# Side-chain replacements in a minibinder against a Shewanella SRPBCC family protein

The site on this SRPBCC family protein from Shewanella poses a problem of mixed chemistry. A helix bearing both hydrophobic and basic side chains lies among loops that offer nonpolar patches, charged groups and exposed backbone. A binder must cover the greasy surfaces without stranding polar groups away from water or a partner. All structures and outcomes here are computed rather than measured, with each verdict resting on an assessment of a predicted interface.

Target sequence: MSTVTVSQCFNTDIDTVWAQIADVTLVSNWHPSVDFADLLSRNATGIGATRRCNFYDGTNVIEEVVSLNKKHYCFTLQIREFKGPINRFDSHWKLHSTPSGATQLTIVMDYDMKLSILGAAMNVLMIKRNMAKRLNHVMDALAHHLKTGEMINFDTQLIKDKRMNVDRV

Starting binder sequence: SENEKEIKKLIKELIEAMIERNRVQDEIYEQEQSPSTKRALAKRAAELIDKIEELIDKIEELKKEAKQ

The two are predicted to dock like this:
């Protein structure tokens, strides 16, 4: 079992951030890799909410909300039908309000490898680093969407200059 | 064993494909690129993930044969 954790603060109130991330139909508005999403469940929010994310590279995954607690601003997506070296893939999302009224989002990716040999320390470090880069890019795109209201697509250029990324301690 | 040697070769190829896909993803998401370049890179990334899947399938098949 392996984990990757990323975190970022947004100058946006917690309920506004929650509204963007907890509705499974909104992902293509802010996620830089998602071209469009198909709703696969009756509900767009809550446990059982399920989407197919169609990525710009022609691949796709299914993501299902398997746990959610609105009072604690957290939910878990079970990711299915993905390709590549990962066997099991879950993402845990949690928001916290800061004293200044900003919002901290933490994403924990929880995964296992298909081949035990890929669990060697070098391969794990390489996979963790790439996953953290992809997740930090997602966080930067969400920050841009929250700040500007602009729809994020494949052509959107995100310039990394003054946005804050918070490493886990 | 002969299967162990082939598995080691395939694992090397798998790691190389994973590294190359990481480089392609960096070019898409961490650098400024024209839309046409991004589309070409996305196609390359999709080809690499298919190759990674094929290599994993081959490795798993050889590991099953080694247990026979």
């Amino acid at each position: 079992m392996s984990t990757v954790t990323v975190s970022q603060c947004f100058n946006t109130d917690i309920d506004t951030v929650w509204a963007q991330i907890a509705d499974v139909t909104l992902v293509s508005n802010w996620h830089p890799s998602v071209d469009f999403a198909d709703l696969l469940s009756r509900n767009a929010t809550g446990i059982g909410a399920t989407r197919r994310c169609n990525f710009y590279d022609g691949t796709n995954v299914i993501e299902e909300v398997v746990s959610l607690n609105k009072k604690h601003y957290c939910f878990t997506l079970q990711i299915r039908e993905f390709k590549g070296p990962i066997n099991r893939f879950d993402s845990h999302w949690k928001l916290h309000s800061t004293p200044s009224g900003a919002t901290q989002l933490t994403i924990v990716m929880d995964y296992d490898m298909k081949l035990s040999i890929l669990g060697a320390a070098m391969n794990v470090l390489m996979i963790k680093r790439n996953m953290a880069k992809r997740l930090n890019h997602v966080m930067d795109a969400l920050a841009h969407h929250l700040k500007t209201g602009e729809m994020i697509n494949f052509d959107t250029q995100l310039i990394k200059d003054k946005r804050m990324n918070v490493d886990r301690v | 064993s002969e299967n162990e040697k082939e598995i080691k070769k395939l694992i090397k190829e798998l790691i190389e494909a994973m590294i190359e896909r990481n480089r392609v993803q960096d070019e898409i998401y961490e650098q400024e690129q024209s839309p046409s370049t991004k589309r070409a890179l996305a196609k390359r990334a999709a080809e690499l993930i298919d190759k990674i899947e094929e290599l994993i399938d081959k490795i798993e098949e050889l590991k099953k044969e080694a247990k026979q």

The binder has 68 residues, forming two helices joined by a loop. Residues numbered above 68 therefore belong to the target, and lower numbers refer to the binder unless stated otherwise. Each step modifies the best design so far, called the reference, which changes only when a variant comes out ahead.

## Glutamate at 25 and 46, isoleucine at 30

With glutamate in place of Gln25 and Ala46, and isoleucine in place of Glu30, the design comes out far behind in the prediction. On the first helix, Glu25 keeps the hydrogen bond to Asn130 and pairs with Arg134, but Ile30 forfeits salt bridges to Arg134 and Lys160. On the second, Glu46 brings a carboxylate near the target's Asp57. Lost pairing and charge repulsion may both contribute.

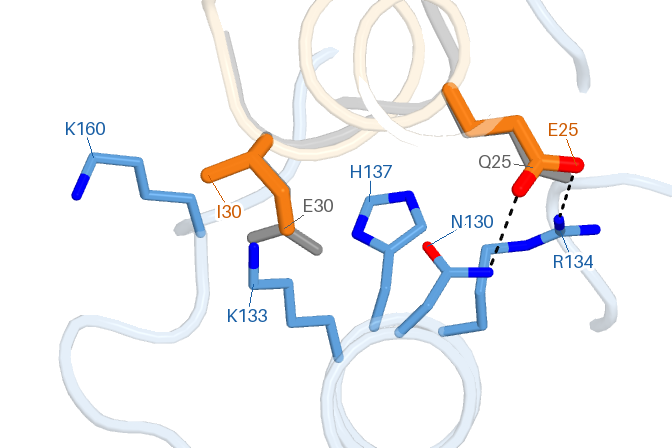
Glutamate in place of Gln25 and isoleucine in place of Glu30 near Asn130, Arg134 and Lys160, with old side chains gray, new ones orange and target residues blue. In every panel, a dashed line is a polar contact in that particular model; only those that persist from model to model count as bonds in the text.

## Glutamate at 49

Glutamate in place of Ile49 comes out behind in the prediction. Both side chains rest against Lys83 and Gly84, and the glutamate forms no salt bridge with the lysine. This second-helix position probably suits a nonpolar group better than an unpaired charge.

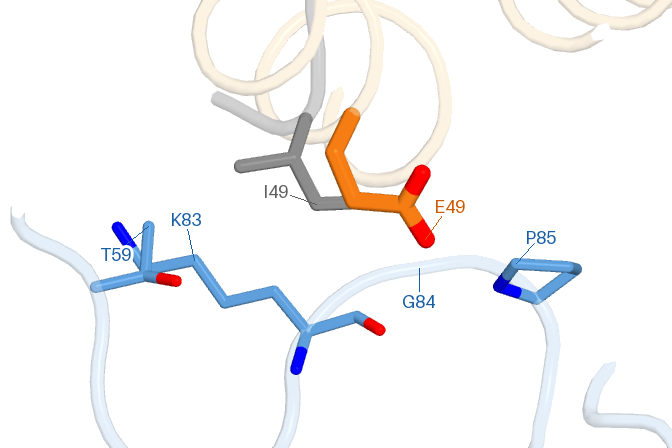
Glutamate in place of Ile49, beside Lys83 and Gly84.

## Glutamine at 26, aspartate at 30, serine at 53

Glutamine in place of Asp26, aspartate in place of Glu30 and serine in place of Glu53 together come out behind. Gln26 loses the salt bridges to Lys133 and Arg134, while Asp30 pairs with Lys133 instead of its former partners. Ser53 still bonds to the Gly84 backbone but lets go of Lys83 and Lys114. Reduced charge complementarity is a plausible cause.

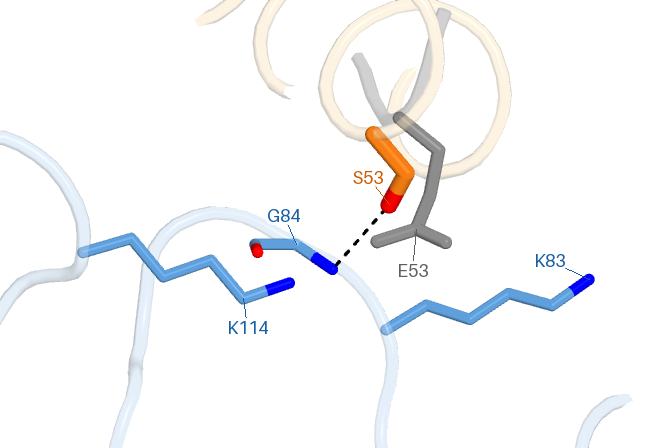
Serine in place of Glu53, with Lys83, Gly84 and Lys114.

## Glycine at 46

Glycine in place of Ala46 comes out ahead in the prediction and becomes the reference. The alanine lay against the target's Asp57, which glycine only grazes, so no new contact explains the gain. Although glycine usually destabilizes helices, removing the methyl group may ease a tight approach.

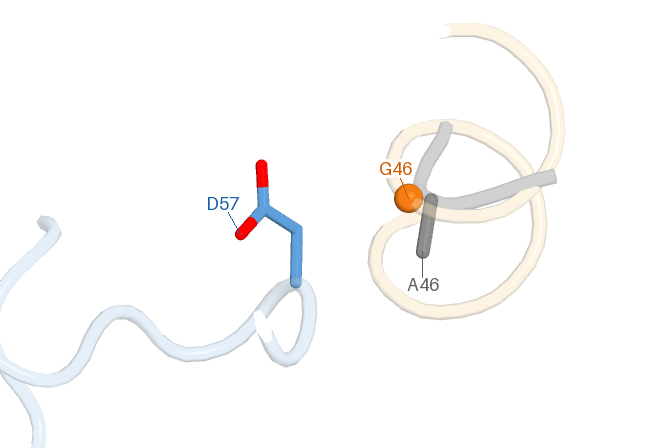
Glycine in place of Ala46, opposite the target's Asp57.

## Histidine at 21, glutamine at 30, lysine at 39

The variant with histidine in place of Arg21, glutamine in place of Glu30 and lysine in place of Arg39 comes out behind. Positions 21 and 39 are marginal before and after. Neutral Gln30 loses the salt bridge to Arg134, and the hydrogen bond from Gln25 to Asn130 also disappears. Either loss could matter.

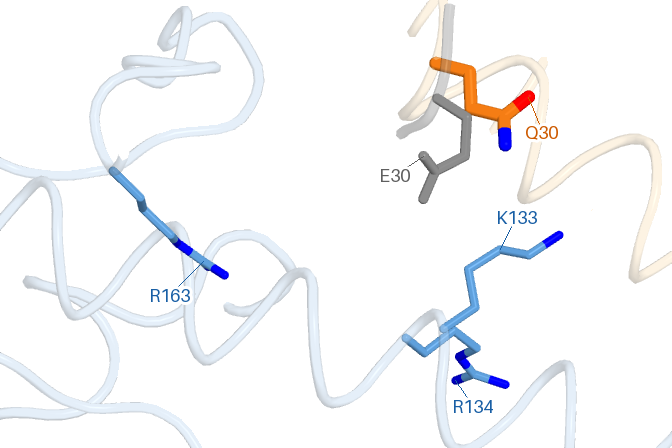
Glutamine in place of Glu30, near Lys133 and Arg134.

## Glutamine at 13, isoleucine at 22, lysine at 31

Glutamine in place of Glu13, isoleucine in place of Asn22 and lysine in place of Gln31 come out about level with the reference. Positions 13 and 31 have little or no contact. Ile22 gives up the hydrogen bond to Asn130 but lies against both that residue and Met126, perhaps a fair exchange.

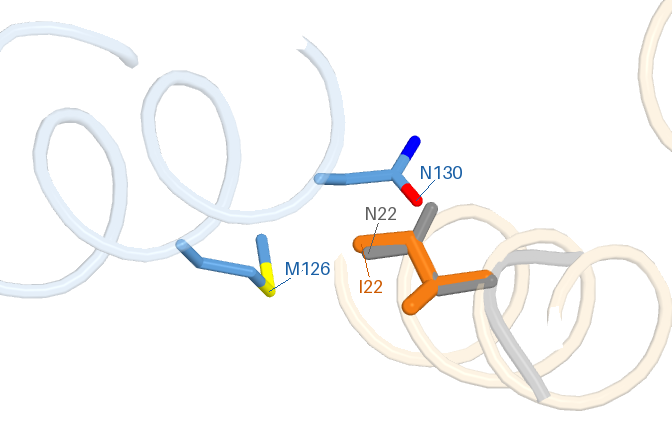
Isoleucine in place of Asn22, beside Met126 and Asn130.

## Glycine at 32

The prediction hardly moves with glycine in place of Glu32. This loop residue exchanges a faint contact with Lys160 for a backbone hydrogen bond to Gln157. Glu30 also loses its salt bridge to Arg134, which suggests that this pairing is not indispensable.

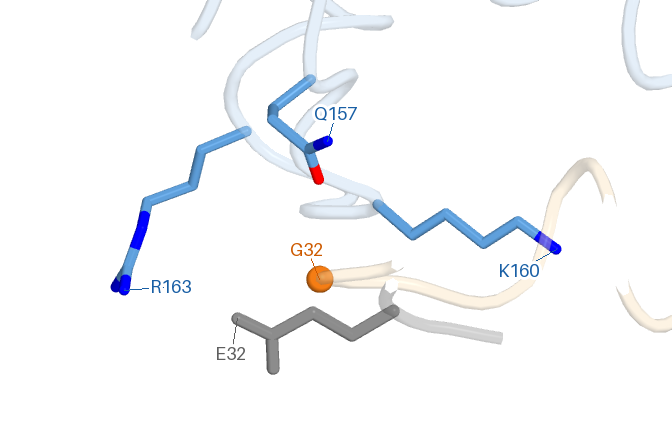
Glycine in place of Glu32, near Gln157 and Lys160.

## Alanine at 32, aspartate at 53, valine at 56

Alanine in place of Glu32, aspartate in place of Glu53 and valine in place of Ile56 come out roughly even with the reference. Ala32 makes no lasting contact. Asp53 keeps Lys83 and the Gly84 hydrogen bond, though not the Lys114 salt bridge, and Val56 still meets Pro85, Lys114 and Leu115. Shorter side chains appear adequate here.

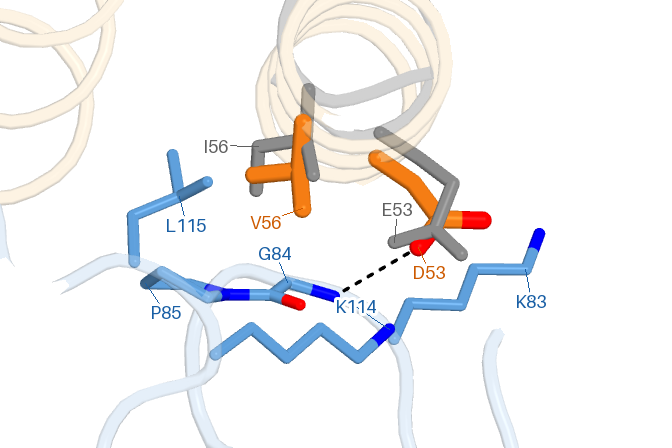
Aspartate in place of Glu53 and valine in place of Ile56, with Lys83, Gly84, Pro85, Lys114 and Leu115.

## Leucine at 56

Leucine in place of Ile56 comes out neither ahead nor behind. It retains Leu115 and meets Gly84 instead of Pro85 and Lys114. These target loops seem to accept differently branched aliphatic groups.

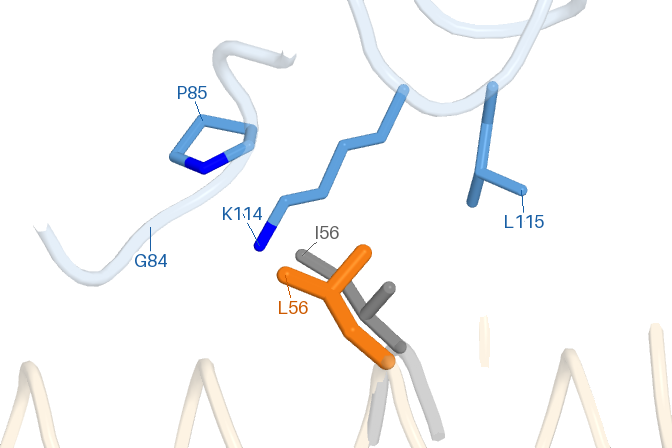
Leucine in place of Ile56, among Gly84, Pro85, Lys114 and Leu115.

## Methionine at 32, valine at 49, leucine at 56

Combining methionine in place of Glu32, valine in place of Ile49 and leucine in place of Ile56 leaves the prediction about level. Met32 merely brushes Gln157, and Leu56 sits as in the previous step. Val49 keeps Lys83 and trades Gly84 for the target's Thr59, consistent with a nonpolar preference at 49. The salt bridge from Asp50 to Lys83 lapses without evident cost.

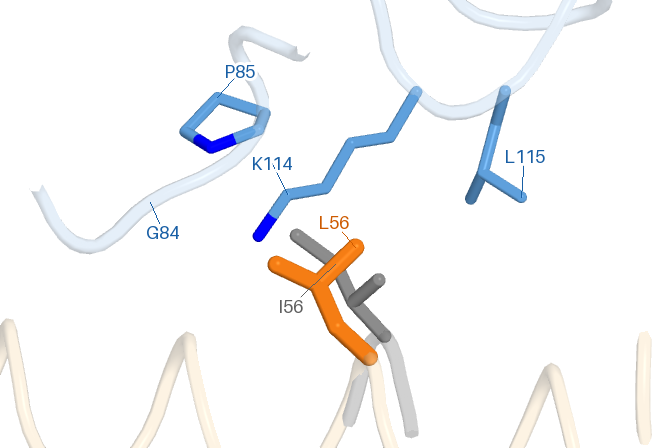
Leucine in place of Ile56, with Gly84, Pro85 and Leu115.

## Histidine at 22

With histidine in place of Asn22, the design comes out on a par with the reference. The ring preserves the hydrogen bond to Asn130 and reaches Met126, while Glu53 loses its bond to Gly84. Position 22 appears to tolerate varied chemistry.

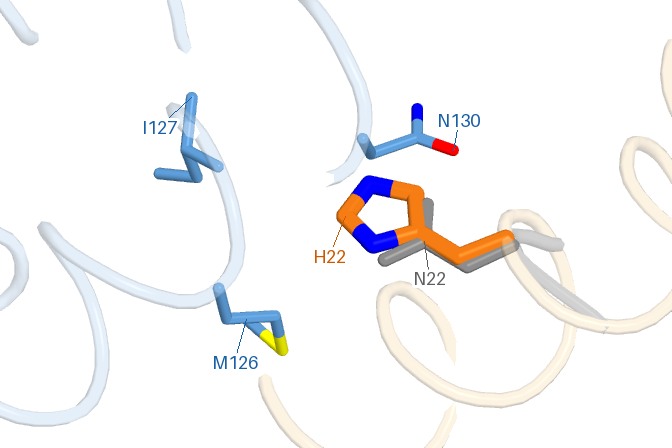
Histidine in place of Asn22, near Met126, Ile127 and Asn130.

## Aspartate at 32

Aspartate in place of Glu32 makes little difference to the prediction. A glancing contact with Lys160 becomes one with Gln157, as befits a loop residue at the rim of the interface.

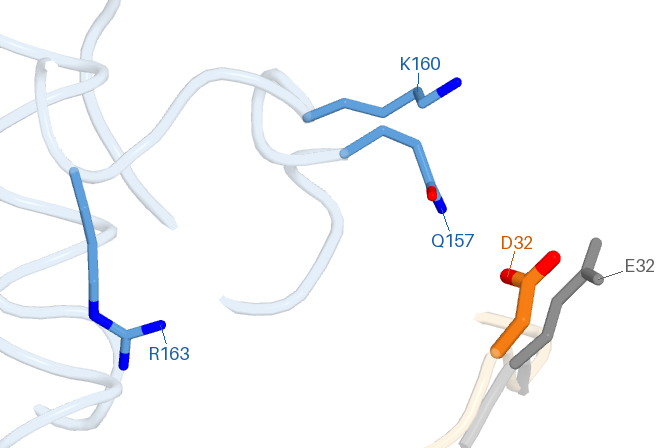
Aspartate in place of Glu32, near Gln157 and Lys160.

## Tryptophan at 28, tyrosine at 31, methionine at 38

Tryptophan in place of Ile28, tyrosine in place of Gln31 and methionine in place of Lys38 come out behind. Trp28 adds the target's Tyr56 to its contact with Phe154, and Tyr31 reaches Met164. Met38, however, loses the lysine's hydrogen bond to the Phe154 backbone. Farther away, Leu14 leaves Leu118 and Met18 leaves Pro85, so the added bulk may shift the binder.

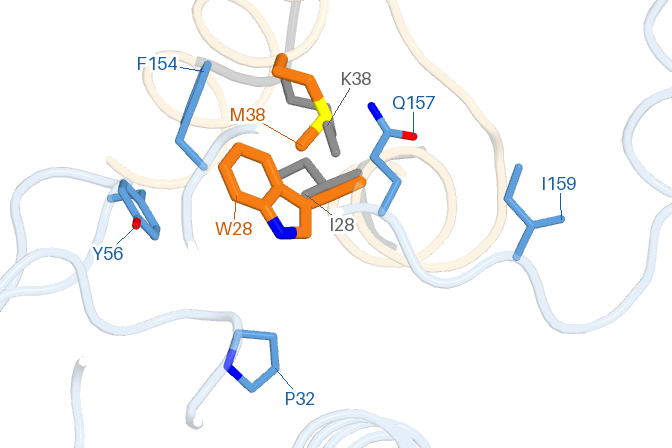
Tryptophan in place of Ile28 and methionine in place of Lys38, with the target's Tyr56, Phe154 and Gln157.

## Asparagine at 26, proline at 27, glutamate at 39

The design with asparagine in place of Asp26, proline in place of Glu27 and glutamate in place of Arg39 comes out far behind. The prediction finds no reliable placement, so new contacts are unknown. Asn26 removes the charge that paired with Lys133 and Arg134, Pro27 may disrupt the first helix, and Glu39 could repel Asp155.

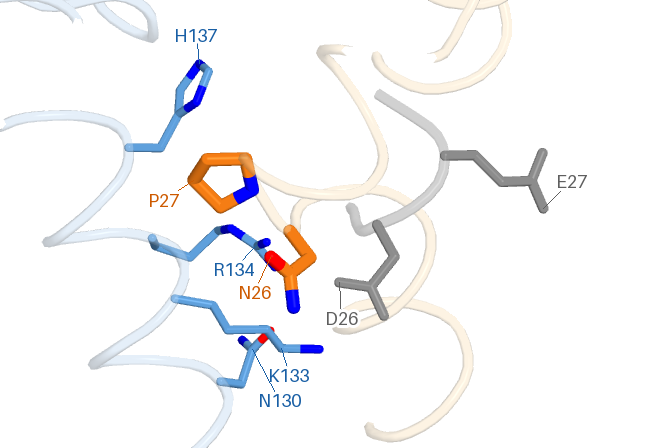
Asparagine in place of Asp26 and proline in place of Glu27 near Lys133 and Arg134, with the variant overlaid on the earlier design's pose.

## Arginine at 18, lysine at 32 and 53

Arginine in place of Met18, with lysine in place of Glu32 and Glu53, comes out far behind in the prediction. How this variant would dock is uncertain. Met18 had occupied a hydrophobic patch of Pro85, Met126 and Ile127, an unlikely home for arginine, and Lys53 would face Lys83 and Lys114. The individual costs cannot be separated.

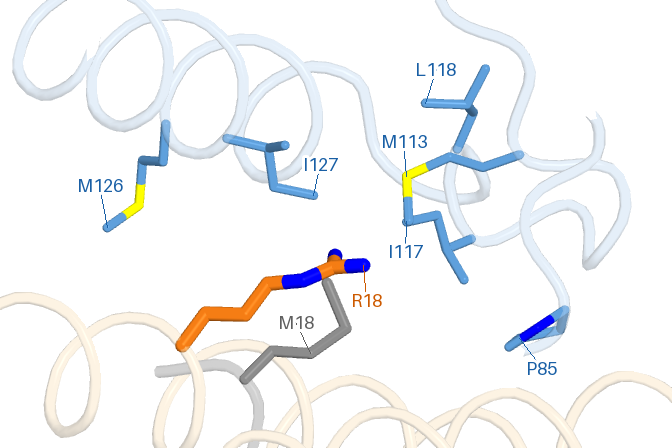
Arginine in place of Met18, with Pro85, Met126 and Ile127.

## Glutamine at 29, proline at 30 and 38

Glutamine in place of Tyr29 and proline in place of both Glu30 and Lys38 leave the design far behind. Gln29 stays against Arg134 and His137 but loses Phe154 and the hydrogen bonds to the target's Ser33 and His137. Pro30 gives up the Arg134 salt bridge and Pro38 the bond to Phe154. Lacking an amide hydrogen, proline may also distort both helices.

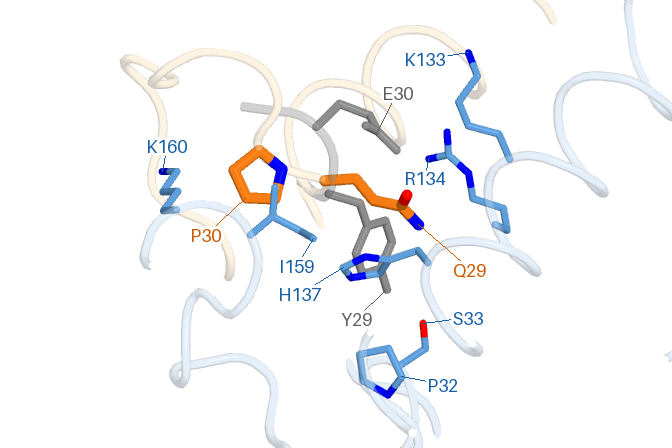
Glutamine in place of Tyr29 and proline in place of Glu30, near the target's Ser33, Arg134 and His137.

## Leucine at 35, aspartate at 53, valine at 56

With leucine in place of Pro35, aspartate in place of Glu53 and valine in place of Ile56, the design comes out ahead and becomes the reference. Early in the second helix, Leu35 keeps the proline's contact with Asp155 and adds Phe154. Asp53 retains Lys83 and Gly84 but loses Lys114, while Val56 retains Pro85 and Lys114 but loses Leu115. These two replacements were level earlier alongside Ala32, so hydrophobic cover from Leu35 is the likeliest explanation, though it is never tested alone.

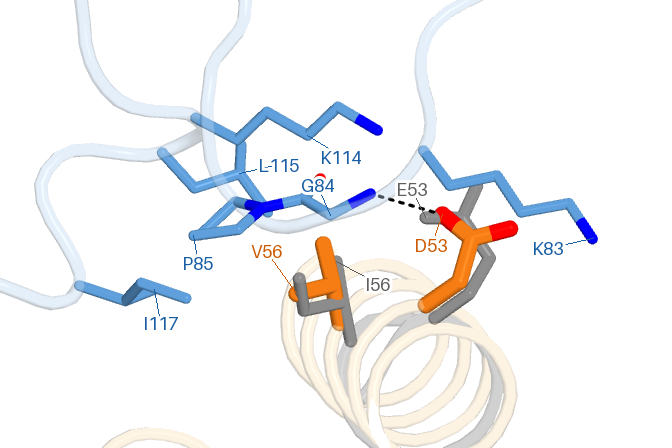
Aspartate in place of Glu53 and valine in place of Ile56, near Lys83, Gly84, Pro85 and Lys114.

## Tyrosine at 52

Tyrosine in place of Ile52 comes out behind in the prediction. It settles against Gly84, which isoleucine only skimmed, but Val56 loses Lys114 and Glu60 loses Leu115. The larger ring may push the second helix away from that loop.

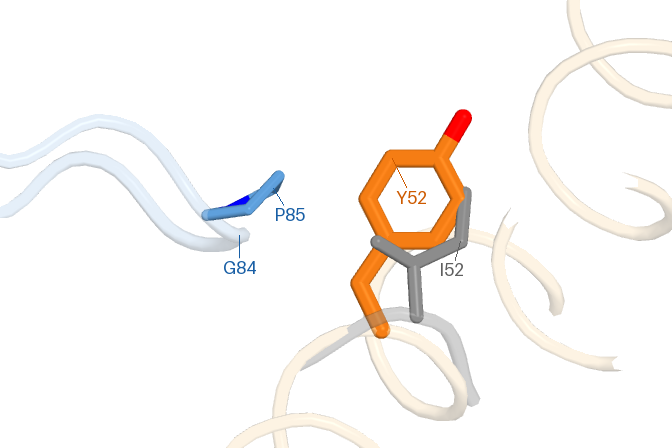
Tyrosine in place of Ile52, beside Gly84 and Pro85.

## Glutamine at 63, leucine at 66, alanine at 67

Glutamine in place of Lys63, leucine in place of Ala66 and alanine in place of Lys67 come out essentially level. These residues at the end of the second helix remain clear of the target, apart from a slight contact between Gln63 and Leu115.

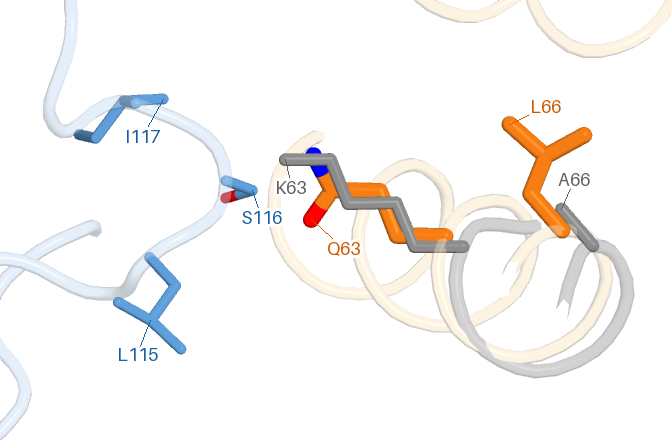
Glutamine in place of Lys63 and leucine in place of Ala66, with Leu115, Ser116 and Ile117.

## What the predictions favor at this site

The best design carries Leu35, Gly46, Asp53 and Val56. It comes out ahead of the starting binder, with a confidently predicted interface.

Final binder sequence: SENEKEIKKLIKELIEAMIERNRVQDEIYEQEQSLSTKRALAKRAGELIDKIDELVDKIEELKKEAKQ

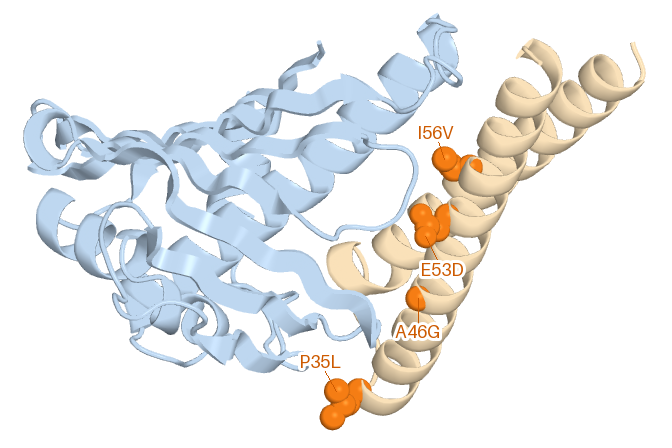
The whole final complex, with the target pale blue, the binder pale orange and side chains that differ from the start as orange spheres.

Along the first helix, the predictions favor hydrophobic residues at 14, 15, 18 and 19, with Met18 against Pro85, Leu118, Met126 and Ile127. Polar contacts follow: Gln25 bonds to Asn130, Asp26 pairs with Lys133 and Arg134, and Glu30, less consistently, with Arg134. Ile28, Tyr29, Leu35 and Lys38 gather around Phe154, the tyrosine and lysine also supplying hydrogen bonds. Much of this is inferred from contacts and combined replacements rather than isolated tests.

On the second helix, the predictions favor glycine at 46 opposite the target's Asp57, aliphatic groups at 49 and 56, and an acid at 53 that bonds to the Gly84 backbone. Positions 22 and 32 and the binder's tail appear permissive. Glutamate at 49 and tyrosine at 52 are each disfavored alone. The combined steps also argue against prolines within the helices, positive charge at 18 or 53, neutralizing Asp26, and added bulk at 28 and 31 together with the loss of Lys38.